Side-chain substitutions in a minibinder directed at SufB

A binder for this site on SufB, a bacterial iron-sulfur cluster assembly protein, faces a mixed chemical surface. Nonpolar side chains lie among charged and polar ones on a largely helical patch, and the former must be covered without leaving the latter short of water or hydrogen-bond partners. All structures and binding effects described here are computed rather than measured.

Target sequence: MKYSTVQNWFPGDNNTGGILNFVTKRALCEGENSKMSWTQSETGSAITWKYPSCILRGDNSIGEFFSVALTSGHQQADTGTKMIHIGKNTRSTIISKGISAGHSQNSYRGLVKIMPTATNARNYTQCDSMLIGPDCGAHTFPYVECRNNSAQLEHEATTSRIGEDQLFYCLQRGISEDDAISMIVNGFCKDVFSELPLEFAVEAQKLLAISLEHSVG

Starting binder sequence: MDFEKLMRFVAKYVSKKAHYVFHGDSLFAEAKDKKVLEEIKRLAKEDGFDAKVVDDYLEIYPKR

This is the structural model for those sequences.
């Protein structure tokens, strides 16, 4: 099963108004060779708490989680994934892209749990954060519990700030700051947006562009 | 691959006239006015890209 969402919410303002987005969904891959794929893009919430989980019970089952979360202004996003491997030869992939601008905070919380029965389980997790401007933050809170020594677990995390050097390089080639940021962000999100139907990816990029329009100084 | 060339093309001809997204190995552009997409298509081919219209979108990708 492949599941895709694009969501935009009205932003809140500190302690007044806005939308609180709380989502808890569980997927259970019970059948041998079953697959669950979840792709999401989030903008606009004052507070986003999203914790989809996937239980890989069937042998050879596959769980995938692809996420982009943009925060700007004073928004906060706390997104995460719980991947629980029970069956043999189960595989999970997590790609989480966080973009923080303004005074916002973007956190990823990941749990990968390998049960004693999950012989030859494999997980790949990539958590990338991009910071736009000096006053925002990004945080990664990985948790791995492995109870089977045959499992292969890989976790990569990066945090980078769009720097004056990148922008200066683009300006020297006649590319405006706004265009450079837009293209860099578009490229940063490509691996996630490519998992969306094209129409959803276009809409997600439109929403990102709108949210970023006033986030750069 | 030719990211710098693509960035210059987008900045010059696309970003002010159309919405765009990188999707798969291609750049996709959307505009309400289809004449805008046809002009971008012509310019892309002149700059050494291939391009085709797919439904309501212009797909731009590297030549073989």
């Amino acid at each position: 099963m492949k599941y895709s969402t694009v969501q935009n919410w009205f932003p809140g303002d500190n302690n007044t108004g806005g939308i609180l987005n709380f989502v808890t969904k569980r997927a259970l891959c019970e059948g041998e060779n079953s697959k669950m794929s979840w792709t999401q893009s989030e903008t606009g919430s004052a507070i986003t708490w999203k914790y989809p989980s996937c239980i890989l019970r069937g042998d050879n089952s596959i769980g995938e989680f692809f996420s982009v979360a943009l925060t700007s202004g004073h928004q906060q996003a706390d997104t995460g994934t719980k991947m629980i491997h029970i069956g043999k030869n189960t595989r999970s992939t997590i790609i989480s892209k966080g973009i923080s601008a303004g005074h916002s905070q973007n956190s990823y919380r990941g749990l990968v749990k390998i049960m004693p029965t999950a012989t030859n389980a494999r997980n790949y997790t990539q958590c990338d954060s991009m910071l736009i401007g000096p006053d925002c933050g990004a945080h990664t809170f990985p948790y791995v519990e492995c109870r089977n020594n045959s499992a292969q677990l890989e976790h990569e995390a990066t945090t980078s700030r769009i720097g004056e050097d990148q922008l200066f390089y683009c300006l020297q080639r006649g590319i405006s700051e706004d265009d450079a940021i837009s293209m860099i962000v578009n490229g940063f999100c490509k691996d996630v947006f490519s998992e969306l139907p094209l129409e959803f990816a276009v809409e997600a990029q439109k929403l990102l562009a709108i949210s970023l329009e006033h986030s750069v100084g | 691959m030719d990211f710098e060339k693509l960035m210059r093309f987008v900045a010059k001809y696309v970003s002010k006239k159309a919405h765009y997204v990188f999707h798969g190995d291609s750049l996709f552009a959307e505009a309400k006015d289809k004449k805008v997409l046809e002009e971008i298509k012509r310019l892309a081919k002149e700059d050494g890209f291939d391009a085709k219209v797919v439904d309501d979108y212009l797909e731009i990708y590297p030549k073989r």

Each mutant is made from the working design, the best so far, and compared with it. Residues numbered up to 64 belong to the binder, and those with higher numbers to the target.

Glu30Gln/Tyr57Glu alters two strand residues of the binder: Glu30 forms a salt bridge with target Lys206, and Tyr57 rests on Leu198 and Val202. The pair greatly weakens predicted binding. The mutant cannot be placed reliably on the target. Neutralizing the salt bridge and bringing a carboxylate to a nonpolar patch could each contribute.

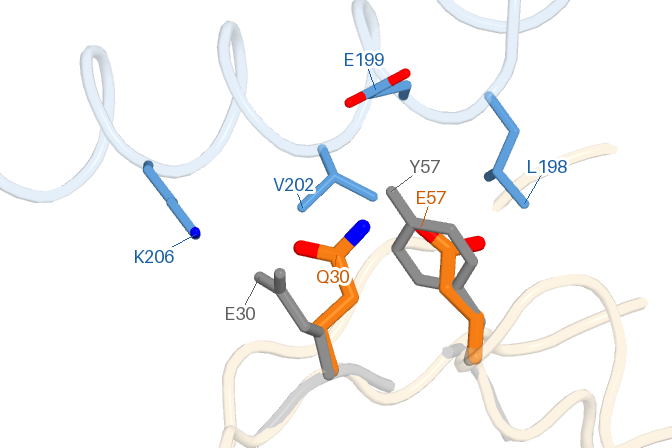
Glu30Gln/Tyr57Glu overlaid on the earlier pose, with old side chains in gray, new ones in orange, and target Leu198, Glu199, Val202 and Lys206 in blue. In every panel, a dashed line is a polar contact in that particular model; the text follows the consensus of the predictions, so the two can differ.

Tyr20Thr removes a ring from strand 1 that lies against target Met183 and hydrogen-bonds to Ser182. With this substitution, predicted binding improves, and it is carried forward. Thr20 keeps only the backbone hydrogen bond to Asn186, and binder His23 loses its bond to the Phe193 backbone. These losses do not explain the gain.

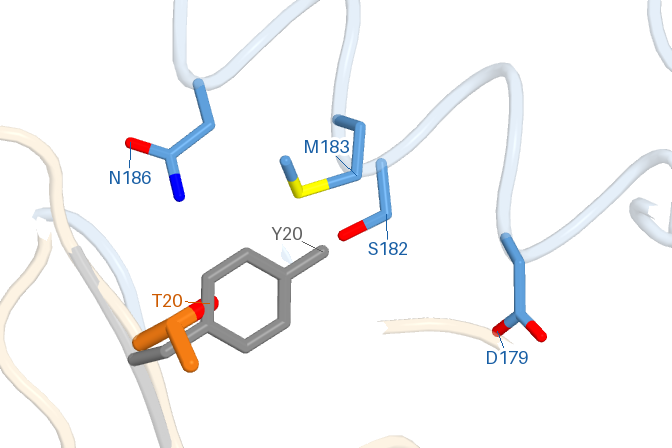
Tyr20Thr beside target Asp179, Ser182, Met183 and Asn186.

Met7Phe replaces a helix 1 residue that touches target Ile175 and Met183. Relative to the working design, it weakens the modelled association. Phe7 contacts Gln166, Cys170, Met183 and Ile184, while binder Phe3, Ala11 and Lys16 gain contacts of their own. The cause of the decline is not evident, but a more extensive interface need not be a better one.

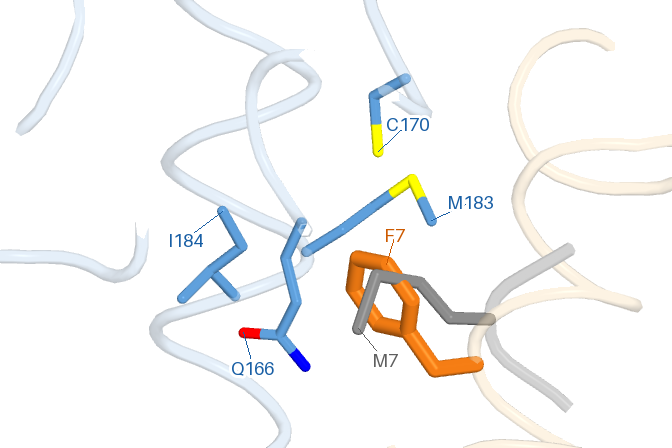
Met7Phe among target Gln166, Cys170, Met183 and Ile184, with the old binder overlaid on the new pose.

Met7Phe/His23Lys combines that substitution with one in strand 1, where His23 touches target Ser194 and Leu198 and bonds to the Leu196 backbone. The predicted outcome is an improvement, and both substitutions enter the working design. Lys23 keeps these contacts, adds packing against Phe193 and bonds to the Ser194 backbone as well. Comparison with Met7Phe alone credits the gain to lysine, probably because its long chain can deliver an ammonium group to several backbone carbonyls.

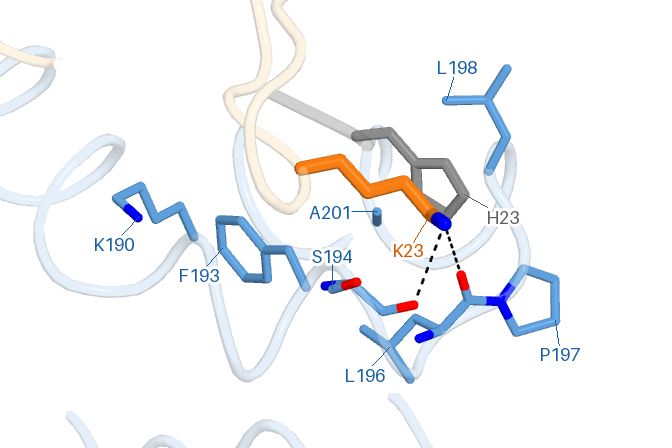
His23Lys with nearby target residues including Phe193, Ser194, Leu196 and Leu198.

Val14Lys, at a helix 1 position with no persistent target contact, sharply weakens predicted binding. Lys14 only grazes target Gly174, and the binder loses the contacts of Glu4 with Gln166, Ala11 with Met183 and Lys16 with Ile175. Valine may help to seat the helix in a way that a charged residue cannot.

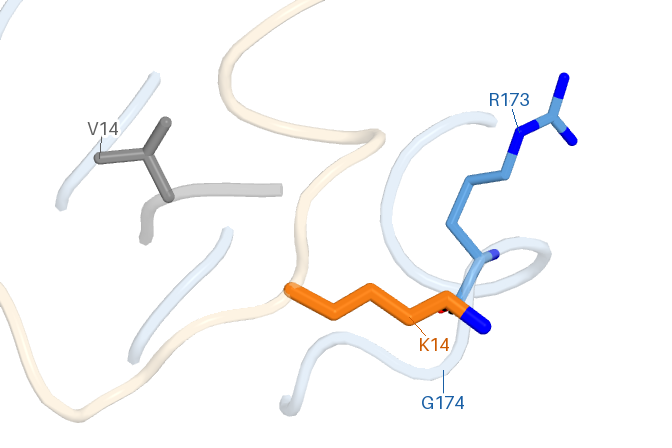
Val14Lys near target Arg173 and Gly174, with the old binder overlaid on the new pose.

In Arg8Leu/Phe22Tyr, the original arginine lies against target Tyr169, and the phenylalanine against Asn186 and Gly187. With this pair, computed binding suffers. Both new residues keep those partners and Tyr22 also reaches Lys190, but binder Phe3, Glu4 and Ala11 each lose a contact. Helix 1 may sit less well, through either substitution.

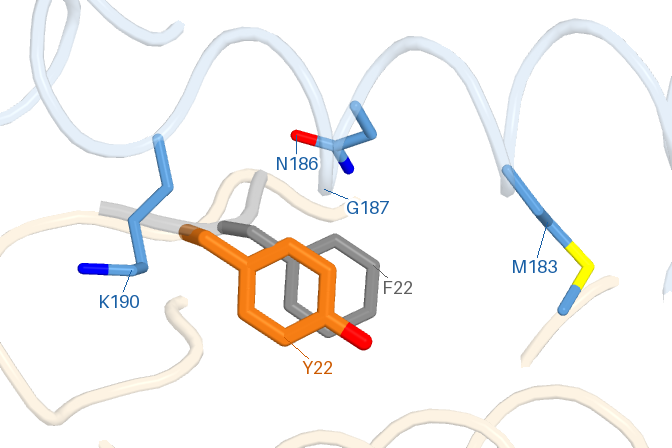
Phe22Tyr beside target Met183, Asn186, Gly187 and Lys190.

Phe7Tyr/Phe22Leu/Lys23Gly changes the ring next to target Cys170 and Ile184, the ring over Asn186 and Gly187, and the lysine bonded to the Ser194 and Leu196 backbones. Against the working design, the predicted association is much weaker. No dependable binding geometry emerges. Losing the lysine's hydrogen bonds is a plausible cost, although the three effects cannot be separated.

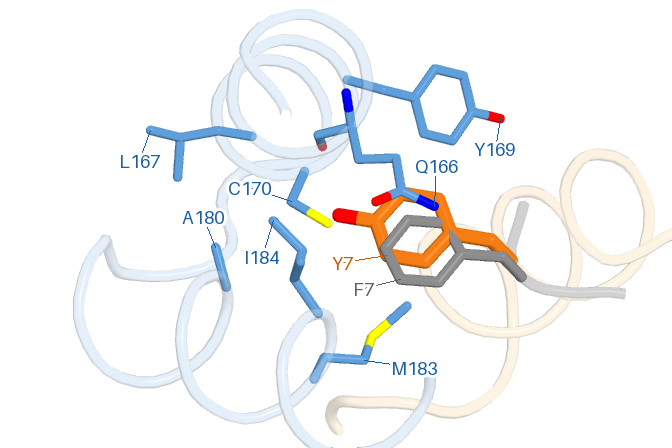
Phe7Tyr overlaid on the earlier pose, near target Gln166, Cys170, Met183 and Ile184.

Phe7Pro/Ala11Val alters helix 1, where Phe7 meets target Gln166, Cys170, Met183 and Ile184, and Ala11 meets Tyr169 and Met183. The expected result for binding is a steep decline. Pro7 makes no lasting contact, Val11 lies against Arg173 and Ile175 instead, and binder Phe3, Glu4 and Arg8 lose contacts. Proline lacks both the aromatic ring and the amide hydrogen that a helix uses, so it may be the main cause.

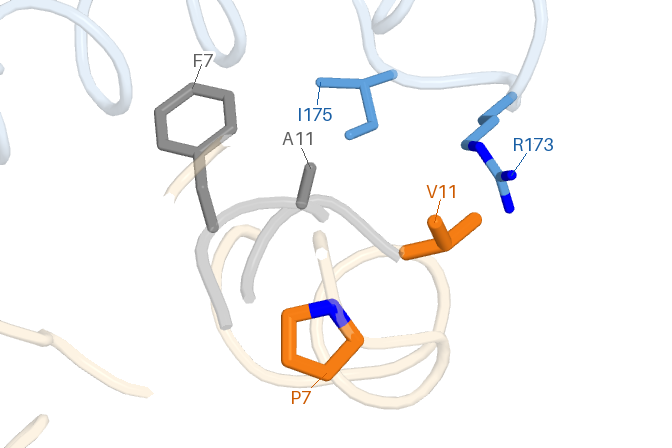
Phe7Pro/Ala11Val near target Arg173 and Ile175, with the old binder overlaid on the new pose.

Phe7Ile/His19Ser replaces the same ring together with a strand 1 histidine that touches target Lys206. The pair markedly weakens predicted binding. Ser19 still touches Lys206, whereas Ile7 keeps Cys170 and Met183 but misses Gln166 and Ile184. Binder Arg8 gains a hydrogen bond to Tyr169 but comes close to target Arg173. Reduced packing and repulsion between the arginines may both contribute.

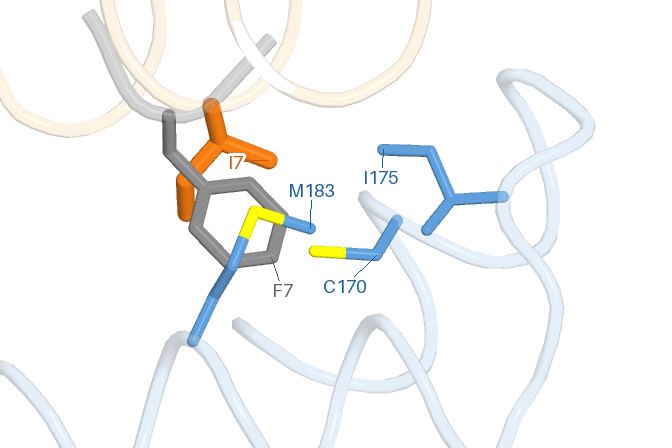
Phe7Ile near target Cys170, Ile175 and Met183, with the old binder overlaid on the new pose.

Thr20Tyr/Ser26Thr/Val36Asp restores tyrosine where threonine offers only a backbone bond to target Asn186, and changes residues in strand 2 and helix 2 that have no regular target partner. Here modelled binding improves, and all three are retained. Tyr20 packs against Met183 and Asn186, and binder Lys23 adds a bond to the Phe193 backbone, while Thr26 and Asp36 stay out of contact. The added packing may help, but removing this tyrosine was favorable earlier, so the gain may depend on the altered background or on the other two substitutions.

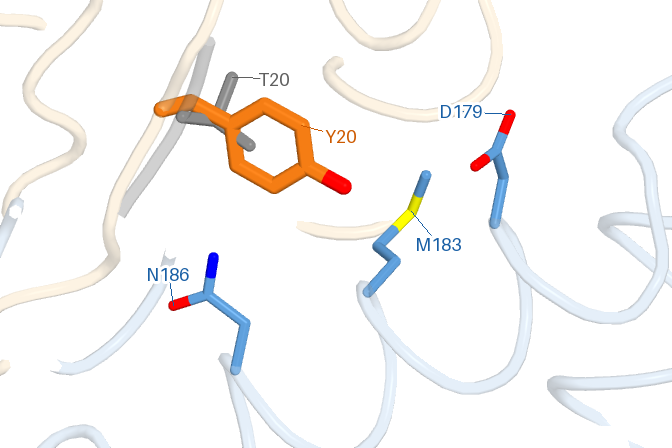
Thr20Tyr beside target Asp179, Met183 and Asn186.

Lys23Tyr/Phe28Tyr exchanges the lysine, now bonded to the backbones of target Phe193, Ser194 and Leu196, and a strand 2 ring resting on Leu198. Compared with the working design, the computed association weakens. Both tyrosines preserve the packing, but Tyr23 bonds only to Leu196. This suggests that polar contacts matter more than bulk at position 23, although Phe28Tyr may share the cost.

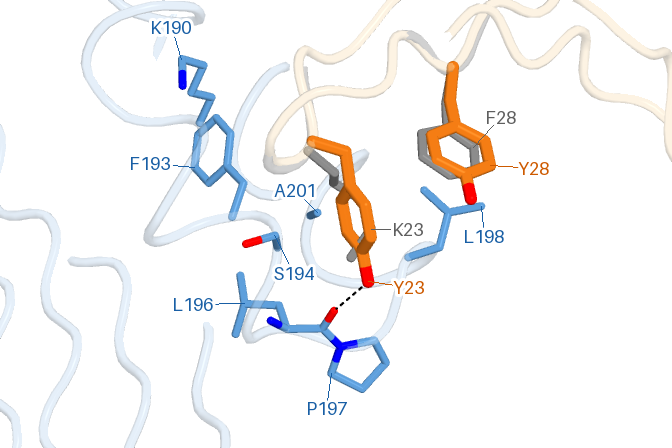
Lys23Tyr/Phe28Tyr with target residues including Phe193, Ser194, Leu196, Leu198 and Ala201.

His19Pro/Leu37Met changes the histidine beside target Lys206 and a helix 2 leucine that does not engage the target. The predicted outcome is essentially no change, and the working design stands. Neither new residue holds a contact, and the salt bridge from binder Asp25 to Lys190 is lost. That bridge and the histidine contact therefore seem dispensable in this setting.

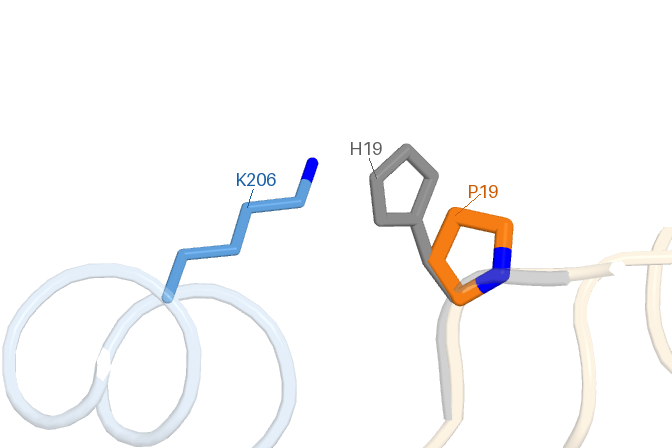
His19Pro beside target Lys206.

Glu4Asp, which shortens a helix 1 side chain hydrogen-bonded to target Gln166, has no appreciable effect on predicted binding and is not adopted. Asp4 no longer makes the bond. It is probably worth little, as is common when water can satisfy both partners.

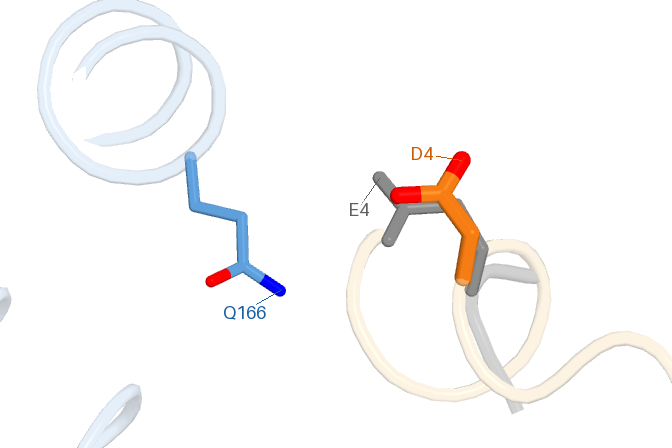
Glu4Asp beside target Gln166.

Gly24Ser/Phe28Lys alters a loop glycine whose backbone bonds to that of target Lys190, and the ring covering Leu198. With these substitutions, predicted binding suffers badly. The binder adopts a different pose, with the Ser24 backbone bonded to that of Pro142 and Lys28 lacking a partner. The loop may need glycine's conformational freedom, or Leu198 a nonpolar neighbor, or both.

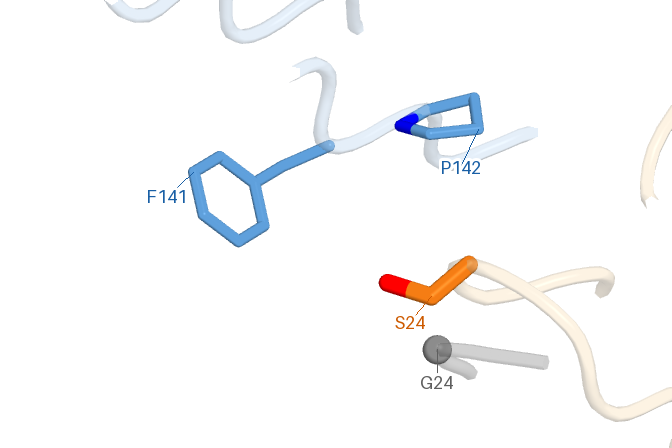
Gly24Ser near target Phe141 and Pro142, with the old binder overlaid on the new pose.

Arg8Glu/Val10Tyr replaces helix 1 residues that contact target Tyr169 and Met183, respectively. Relative to the working design, the modelled association is far weaker. The mutant's placement is too uncertain to assign contacts. Charge reversal at position 8 and crowding by a large ring at position 10 are both possible causes.

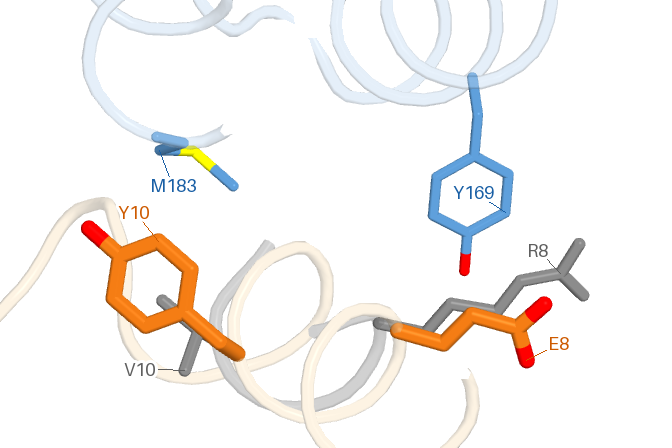
Arg8Glu/Val10Tyr with target Tyr169 and Met183.

Phe3Leu/Asp25Ile removes a helix 1 ring lying on target Gly187 and Lys190, and a loop carboxylate paired with that same lysine. The computed outcome is a large decline in binding. The binder docks differently, with Leu3 against Val144 and Cys146 and Ile25 disengaged. Since the salt bridge was lost earlier at no apparent cost, the missing ring or a hydrophobic residue in the loop may matter more.

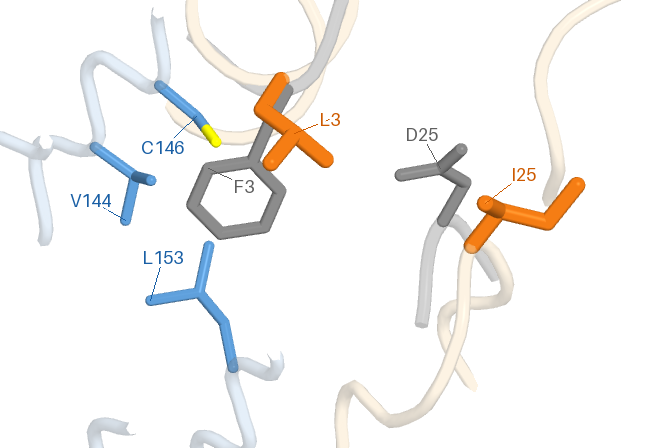
Phe3Leu/Asp25Ile with target Val144, Cys146 and Leu153, the old binder overlaid on the new pose.

Tyr20Phe takes the hydroxyl from the ring that contacts target Met183 and Asn186. It leaves predicted binding about the same, and tyrosine stays. Phe20 keeps the Met183 packing and the backbone bond to Asn186, so the hydroxyl appears to add little.

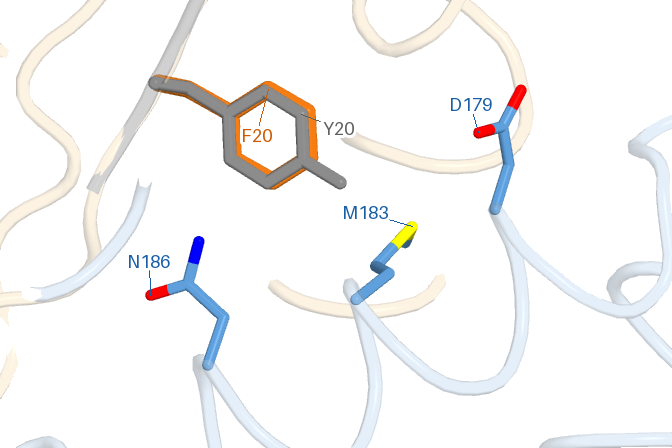
Tyr20Phe beside target Asp179, Met183 and Asn186.

Phe7Tyr adds a hydroxyl to the ring set among target Gln166, Cys170, Met183 and Ile184. With this substitution alone, predicted binding suffers. Tyr7 loses Cys170 while keeping the other partners. The hydroxyl probably fits poorly in these largely nonpolar surroundings, where it would have to shed water.

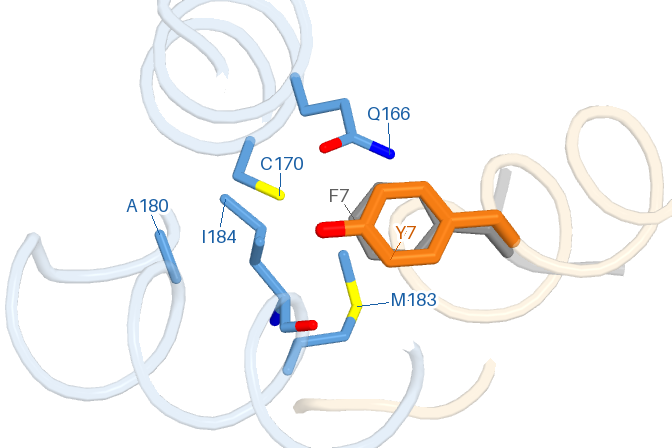
Phe7Tyr among target Gln166, Cys170, Ala180, Met183 and Ile184.

The best design overall is Met7Phe/His23Lys/Ser26Thr/Val36Asp, with position 20 back at its original tyrosine. It is predicted to bind far better than the starting binder, and its interface is modelled with confidence.

Final binder sequence: MDFEKLFRFVAKYVSKKAHYVFKGDTLFAEAKDKKDLEEIKRLAKEDGFDAKVVDDYLEIYPKR

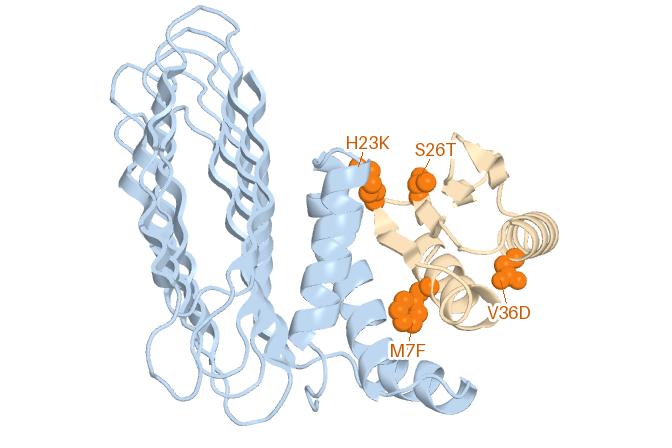
The final complex, with the target in pale blue, the binder in pale orange and side chains that differ from the start as orange spheres.

The predictions favor a binder that engages SufB through both helix 1 and strand 1. On the strand, the backbones of positions 20 and 22 bond to target Asn186, and the best-supported side-chain choice is lysine at 23, donating hydrogen bonds to the backbones of Phe193, Ser194 and Leu196. Position 20 accepts tyrosine or phenylalanine. On the helix, position 7 suits a large nonpolar residue beside Met183: phenylalanine fares better than tyrosine, although it shows no advantage over methionine when introduced alone. The contacts of Glu4 and His19 appear to matter little.

With less certainty, because they were changed only in combinations, the predictions favor keeping aromatic rings at 3 and 22 over target Gly187 and at 28 and 57 over Leu198, along with Arg8, compact residues at 10 and 11, Gly24, Asp25, and Glu30 opposite Lys206. They disfavor lysine in place of Val14, even though that valine has no direct target partner. They also weigh against proline within helix 1, charged residues facing Leu198, and substitutions that give up the hydrogen bonds of Lys23.